# Fitting a minibinder around a phenylalanine

A phenylalanine sits on a helix of our target, an antibiotic biosynthesis monooxygenase from Bacillaceae, with arginines, lysines and a glutamate nearby. We follow an 83-residue minibinder aimed at this oily ring and its charged surroundings. Every structure and outcome here comes from a model's prediction, and none from an experiment.

Target: MQLQLRLLQANEEKGGELFRSLSKVAKSSREENGCIQYVLHRSLEDEDVYVLYETWTDEEALHNHIQSAHYQTYRSEIEPIVKDRSVYKLEKLGS

Starting binder: SKEREEKLAKILKRVLRLIDKDVMSDPNLSREEKVEFGLIEVDVALNVYLKNEKDPEYKEKVKKQFYKLAEEYVDIKDELQKQ

Predicted complex (target, then binder):
Amino acid sequence: MQLQLRLLQANEEKGGELFRSLSKVAKSSREENGCIQYVLHRSLEDEDVYVLYETWTDEEALHNHIQSAHYQTYRSEIEPIVKDRSVYKLEKLGS
Amino acid sequence: SKEREEKLAKILKRVLRLIDKDVMSDPNLSREEKVEFGLIEVDVALNVYLKNEKDPEYKEKVKKQFYKLAEEYVDIKDELQKQ
């Protein structure tokens, strides 16, 4: 199981455009066979900051997602409207 | 309870403001797209509020109520934008 977290900060006044792009890619990504979770979050402290929390069956599923048309569309749409983007591949620590 | 209803009112106000900011702000969206994105705003907000809720009937009631209110809000705002 692969865990991934994407943090995105929109340029000023681009939060609505970022919201719509993330909403579309999340909908398409949940339809992928290897997608366990694909959940969009908004920061309670800064409405221009969004987080995608993703769970994939394995690394191959994540790779297929990154190669998908809907992922490439999302990347193209957000390029001019985000000022900061961070991606973390995560290993779950014990409880 | 009264505390639950006060919290729901705050969440609804925030959702409607976010619909204005994130959805109604784009005049090129169709009415159908505005409704679709508006309902996503509801989902995002209610995921947080209902995270620890254990009563499935209450969760469903709140979701249906918010979906109806958001759709009605979008319909009204979309009609006003045409004037």
């Amino acid at each position: 199981m692969q865990l991934q977290l994407r943090l995105l900060q929109a340029n000023e006044e681009k939060g609505g455009e970022l919201f719509r792009s993330l909403s579309k890619v999340a909908k398409s990504s949940r339809e992928e066979n290897g997608c366990i979770q694909y959940v969009l979050h908004r920061s309670l402290e800064d409405e221009d900051v969004y987080v995608l929390y993703e769970t994939w069956t394995d690394e191959e599923a994540l790779h297929n997602h990154i190669q998908s048309a809907h992922y490439q569309t999302y990347r193209s749409e957000i390029e001019p409207i985000v000022k900061d983007r961070s991606v973390y591949k995560l290993e779950k620590l014990g409880s | 309870s009264k505390e639950r209803e006060e919290k729901l009112a705050k969440i609804l106000k925030r959702v409607l403001r976010l619909i204005d900011k994130d959805v109604m702000s784009d005049p090129n969206l169709s009415r159908e797209e505005k409704v679709e994105f508006g309902l996503i705003e509801v989902d995002v907000a209610l995921n947080v509020y209902l995270k620890n809720e254990k009563d499935p009937e209450y969760k469903e009631k709140v979701k249906k109520q918010f979906y109806k209110l958001a759709e009605e809000y979008v319909d009204i705002k979309d009609e006003l934008q045409k004037q």

The ring is the target's Phe19, met at the start by binder residues Asp22, Phe37, Ile40 and Glu41. Salt bridges reach out to the target's Arg20, Lys27, Arg42 and Glu47. Each candidate is made from the best design so far, the incumbent, and only a winner's mutations carry forward.

## 1. Val23Ala

Judged against the incumbent, the Val23Ala candidate's predicted hold on the target is far looser. Val23, on the binder's first helix, only grazes target Phe19 and Arg20, yet with alanine the binder cannot be placed reliably. The lost methyl groups may fill space beside the ring or support the binder's own packing.

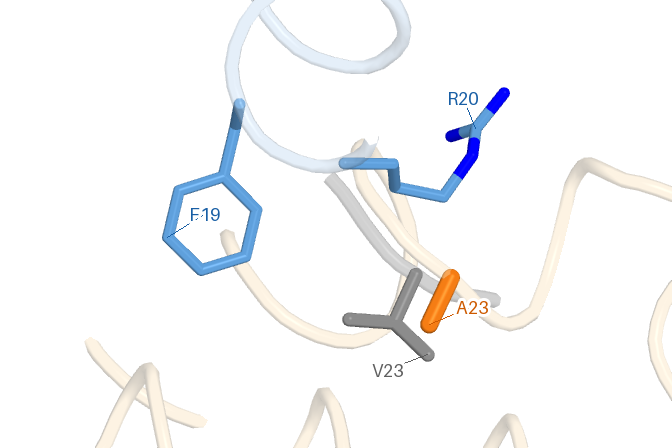
Val23Ala beside target Phe19 and Arg20, with the old side chain gray, the new one orange and target residues blue. In every panel, a dashed line is a polar contact in that particular model; the text goes by what most predictions agree on, which may be fewer bonds.

## 2. Glu41Met

Glu41Met is scored against the incumbent, and its predicted binding is much worse. On the binder's second helix, Glu41 lies against target Phe19 and forms a salt bridge with Arg42. Methionine offers similar length without the charge, and no dependable complex emerges, suggesting that the carboxylate matters.

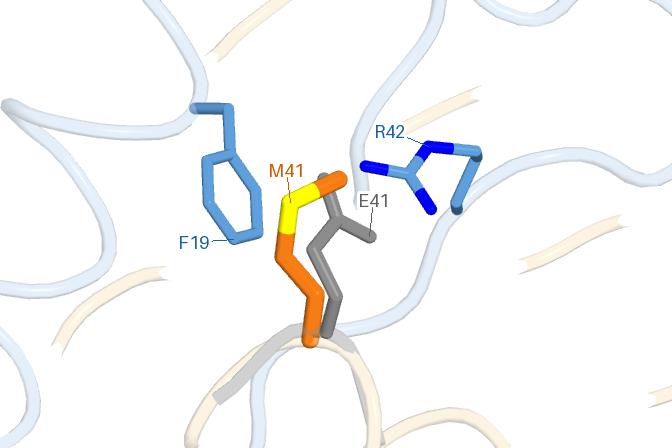
Glu41Met laid onto the earlier design's pose, with target Phe19 and Arg42.

## 3. Arg14Asn/Ile40Glu/Glu41Tyr

According to the prediction, Arg14Asn/Ile40Glu/Glu41Tyr binds far worse than the incumbent, and its placement is uncertain. Binder Arg14 and Glu41 give up the charges that pair with target Glu47 and Arg42. Binder Ile40, which covers target Phe19 and Ser23, becomes an acid that would be costly to bury. Any of these could be responsible.

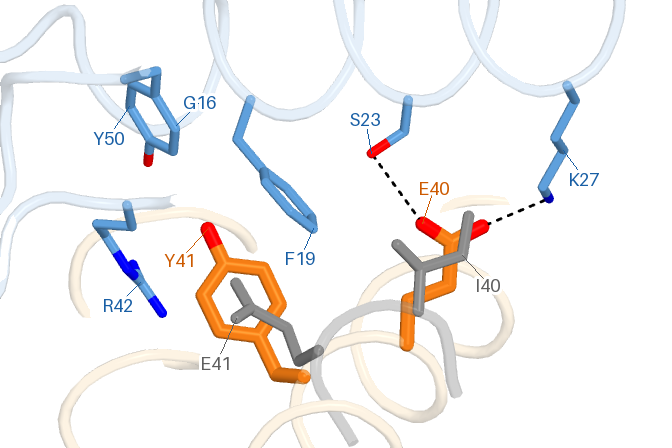
Ile40Glu and Glu41Tyr among target residues including Phe19, Ser23 and Arg42.

## 4. Leu18Ile

Introduced into the binder, Leu18Ile severely compromises the predicted affinity. Leu18, on the first helix, rests against target Arg42 and Glu47, while its isomer yields no trustworthy pose. Isoleucine branches closer to the backbone and favors helices less, so shape may matter here as well as oiliness.

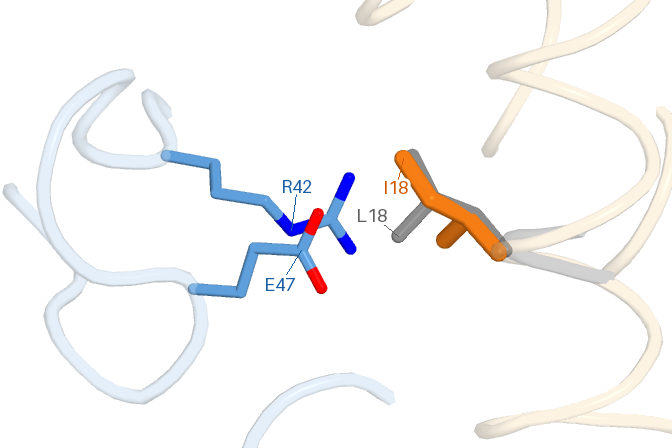
Leu18Ile overlaid on the earlier design's pose, beside target Arg42 and Glu47.

## 5. Val44Ile

With Val44Ile, the modelled hold on the target is firmer, and this candidate becomes the incumbent. Val44, on the binder's second helix, only just reaches target Leu40 and Arg42. Isoleucine settles against Leu40 and Phe19, so its extra carbon probably closes a gap over these hydrophobic target residues.

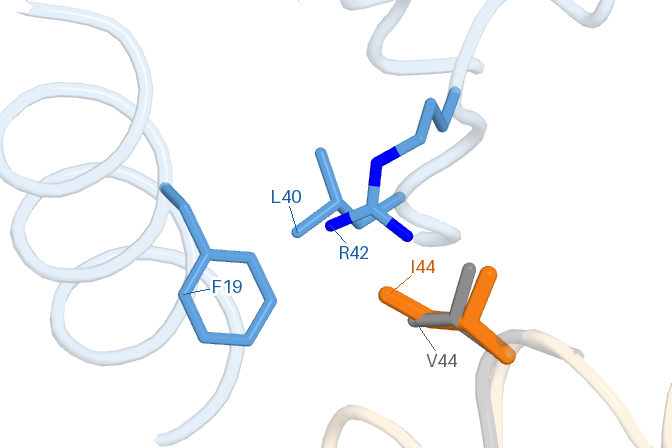
Val44Ile with target Phe19, Leu40 and Arg42.

## 6. Leu29Glu/Glu36Tyr/Ile40Gln

Set against the incumbent, Leu29Glu/Glu36Tyr/Ile40Gln has far worse computed binding, with no clear docking position. In the incumbent, loop residue Leu29 leans on target Arg20, Glu36 pairs with target Lys27, and Ile40 covers target Phe19 and Ser23. Losing a salt bridge and putting a polar amide by the ring are both plausible costs, though they cannot be separated here.

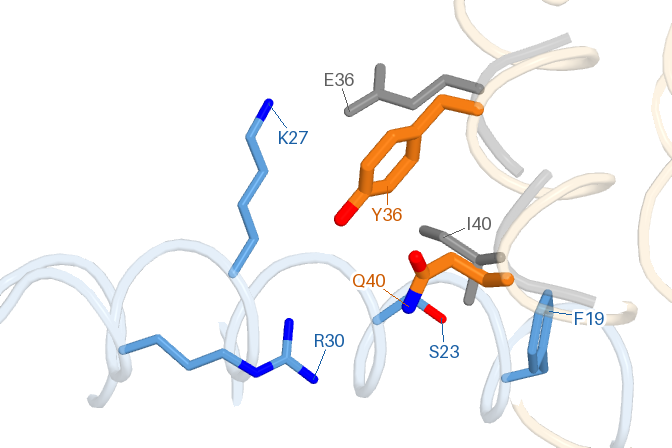
Ile40Gln and Glu36Tyr near target Phe19, Ser23, Lys27 and Arg30.

## 7. Val23Ile/Ile40Val/Lys51Ala

Val23Ile/Ile40Val/Lys51Ala is predicted to bind better than the incumbent and replaces it. Binder Ile23 presses on target Phe19, which valine only brushed, while the smaller Val40 still meets target Phe19 and Ser23. Binder loop position 51 has no lasting contact before or after.

Elsewhere, binder Arg14 is no longer close to the similarly charged target Arg42. Fuller coverage of the ring is an appealing explanation, but no single mutation can take the credit.

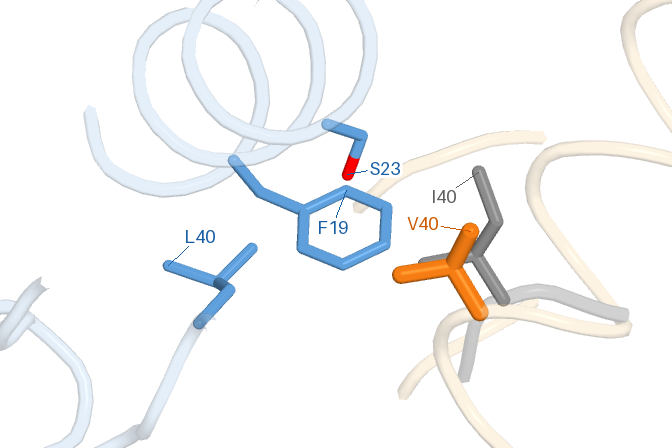
Ile40Val with target Phe19, Ser23 and Leu40.

## 8. Leu18Phe/Leu29Ala/Glu41Lys

Leu18Phe/Leu29Ala/Glu41Lys gives a sharply reduced predicted affinity and an unresolved binding mode. Binder Leu18, against target Arg42, grows bulkier, while Leu29, against target Arg20, shrinks. At binder position 41, a positive charge replaces a salt-bridge partner of Arg42, making repulsion a likely contributor.

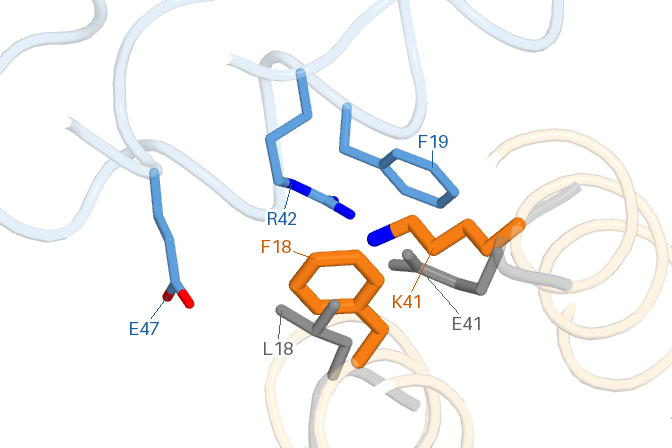
Leu18Phe and Glu41Lys laid onto the earlier design's pose, with target Phe19, Arg42 and Glu47.

## 9. Phe37Tyr/Glu41Lys

Compared with the incumbent, Phe37Tyr/Glu41Lys is expected to hold the target much more loosely. Phe37, on the binder's second helix, nestles among target Phe19, Arg20, Ser23 and Lys24, where an added hydroxyl may not fit. But the candidate has no reliable pose, and the repeated charge reversal could explain the loss by itself.

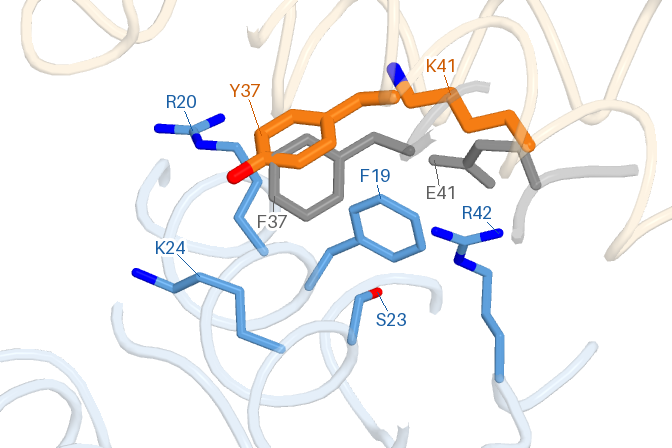
Phe37Tyr and Glu41Lys on the earlier design's pose, with target Phe19, Arg20, Ser23, Lys24 and Arg42.

## 10. Val48Ala/Asp78Leu

Val48Ala/Asp78Leu is weighed against the incumbent, and its predicted binding is better, so both mutations stay. Neither position, on the binder's second and third helices respectively, touches the target consistently before or after. The contacts do not explain the gain. Binder Arg14 even returns to the vicinity of target Arg42, so that like-charge approach seems tolerable.

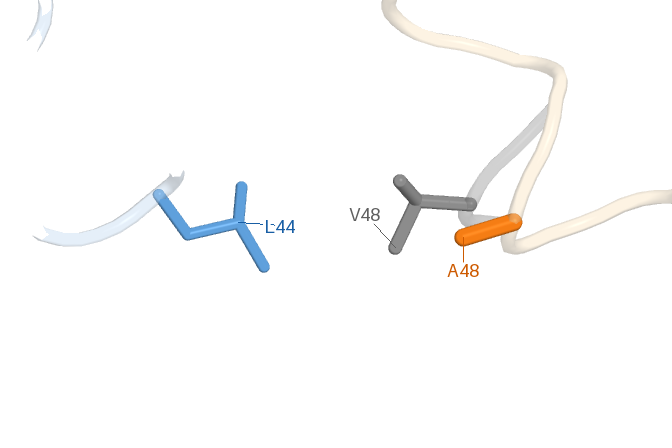
Val48Ala with target Leu44.

## 11. Asp26Ser/Glu36Gln

The prediction has Asp26Ser/Glu36Gln binding far worse than the incumbent, without a settled pose. Binder loop residue Asp26 lies against target Arg20 and pairs with its charge, while Glu36 on the second helix bridges to target Lys27. Both replacements are polar but neutral, which suggests that hydrogen-bonding groups alone cannot stand in for this pair of acids.

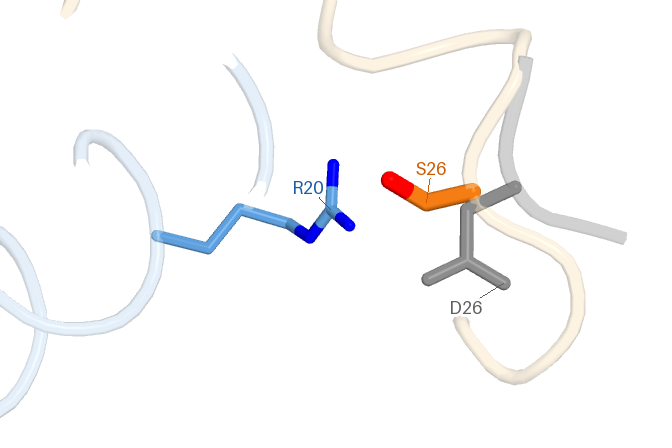
Asp26Ser overlaid on the earlier design's pose, beside target Arg20.

## 12. Arg17Ser/Leu18Gln

Introduced into the binder's first helix, Arg17Ser/Leu18Gln lowers the computed affinity. Ser17 loses arginine's salt bridge to target Glu47 and finds no regular partner. Gln18 still rests on target Arg42 and adds a hydrogen bond to Glu47, while binder Arg14 again leaves Arg42's vicinity. These apparent benefits may be too small to repay the lost ion pair.

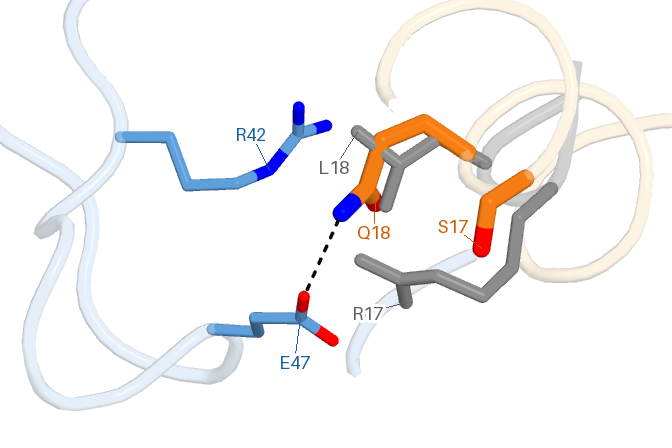
Leu18Gln and Arg17Ser with target Arg42 and Glu47.

## 13. Leu8Ala/Gln65Glu

Judged against the incumbent, Leu8Ala/Gln65Glu has a firmer predicted hold, and it takes over. Position 8 on the binder's first helix and position 65 on its third make no persistent target contact in either version. An effect on the binder's own fold is possible, but the contacts offer no explanation.

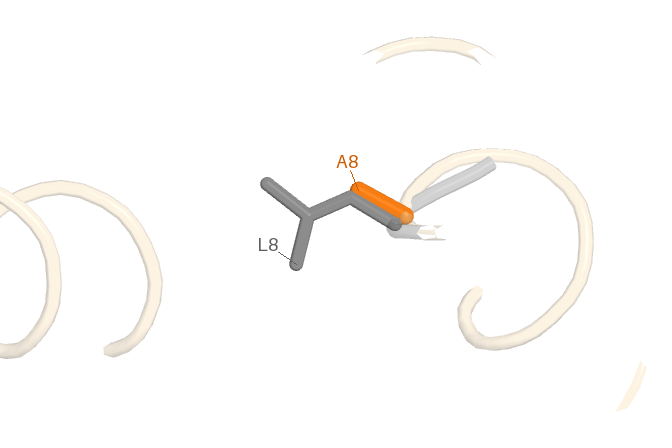
Leu8Ala, with no target residue close enough to be drawn.

## 14. Phe37Gln/Ile44Asp

Scored against the incumbent, Phe37Gln/Ile44Asp shows far poorer predicted binding and no convincing complex. Binder Phe37 spreads across the target's helix, and Ile44 covers target Phe19 and Leu40. An amide and an acid both prefer water, so together they probably dismantle much of the hydrophobic center.

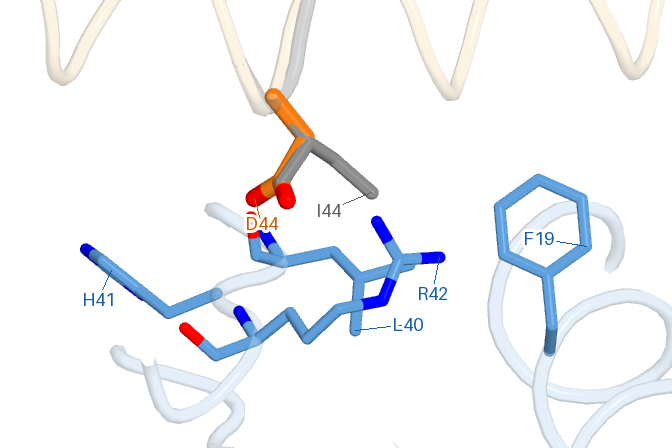
Ile44Asp laid onto the earlier design's pose, with target Phe19, Leu40, His41 and Arg42.

## 15. Glu36Tyr

According to the prediction, Glu36Tyr binds much worse than the incumbent. The binder's new tyrosine lies against target Lys27, but the salt bridge to that lysine is gone. With the mutation now isolated, the likely lesson is that touching the lysine is no substitute for matching its charge.

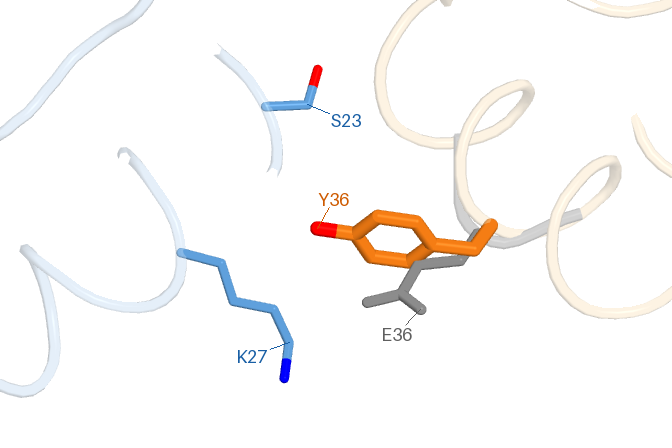
Glu36Tyr with target Ser23 and Lys27.

## 16. Lys21Thr/Asp22Val

Lys21Thr/Asp22Val leaves the modelled affinity badly compromised and the binder's position in doubt. On the first helix, Lys21 merely skims target Gly16 and Glu47. Asp22 does more, fitting against target Gly16 and Phe19, making a backbone hydrogen bond with Arg20 and pairing with Arg42. Losing this acid is the likelier cause, though adjacent beta-branched residues could also strain the helix.

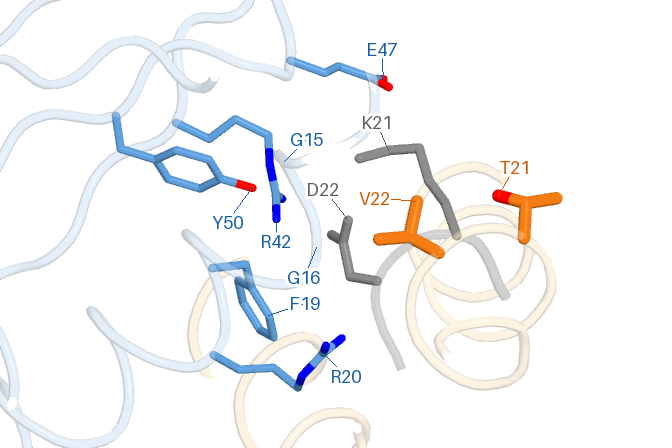
Asp22Val and Lys21Thr on the earlier design's pose, with target residues including Gly16, Phe19, Arg20, Arg42 and Glu47.

## The final design

Candidate 13 is the overall best, predicted to bind far better than the start. It carries Leu8Ala/Val23Ile/Ile40Val/Val44Ile/Val48Ala/Lys51Ala/Gln65Glu/Asp78Leu, and its interface is modelled with confidence.

Final binder: SKEREEKAAKILKRVLRLIDKDIMSDPNLSREEKVEFGLVEVDIALNAYLANEKDPEYKEKVKKEFYKLAEEYVDIKLELQKQ

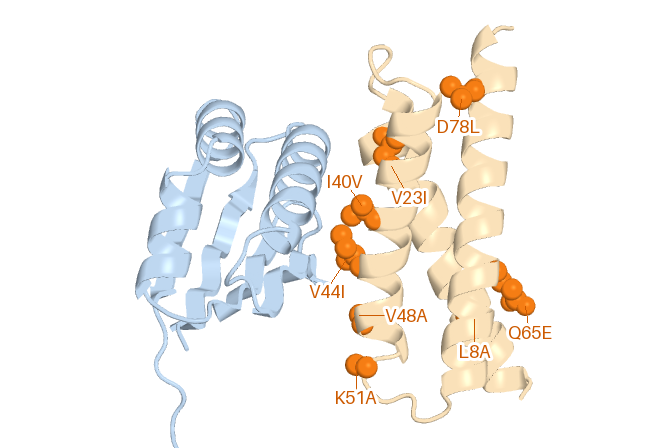
The final complex, with the target pale blue, the binder pale orange and side chains that differ from the start as orange spheres.

## What this target wants

The predictions favor a snug hydrophobic cover for target Phe19, built from binder Ile23, Phe37, Val40 and Ile44. Small size differences count: isoleucine beats valine at binder position 44, and alanine falls far short at 23. At the edges, binder Leu18 and Leu29 rest on target Arg42 and Arg20, and even isoleucine is a poor substitute for Leu18.

Around that center, they favor complementary charges. Binder Asp22 and Glu41 pair with target Arg42, Asp26 with target Arg20, and Glu36 with target Lys27, while binder Arg14 and Arg17 answer target Glu47.

Avoid neutralizing or reversing those acids, especially Glu36 and Glu41, where single mutations bring large predicted losses. Polar replacements in the hydrophobic cover also look unfavorable, though that evidence comes only from combined mutations.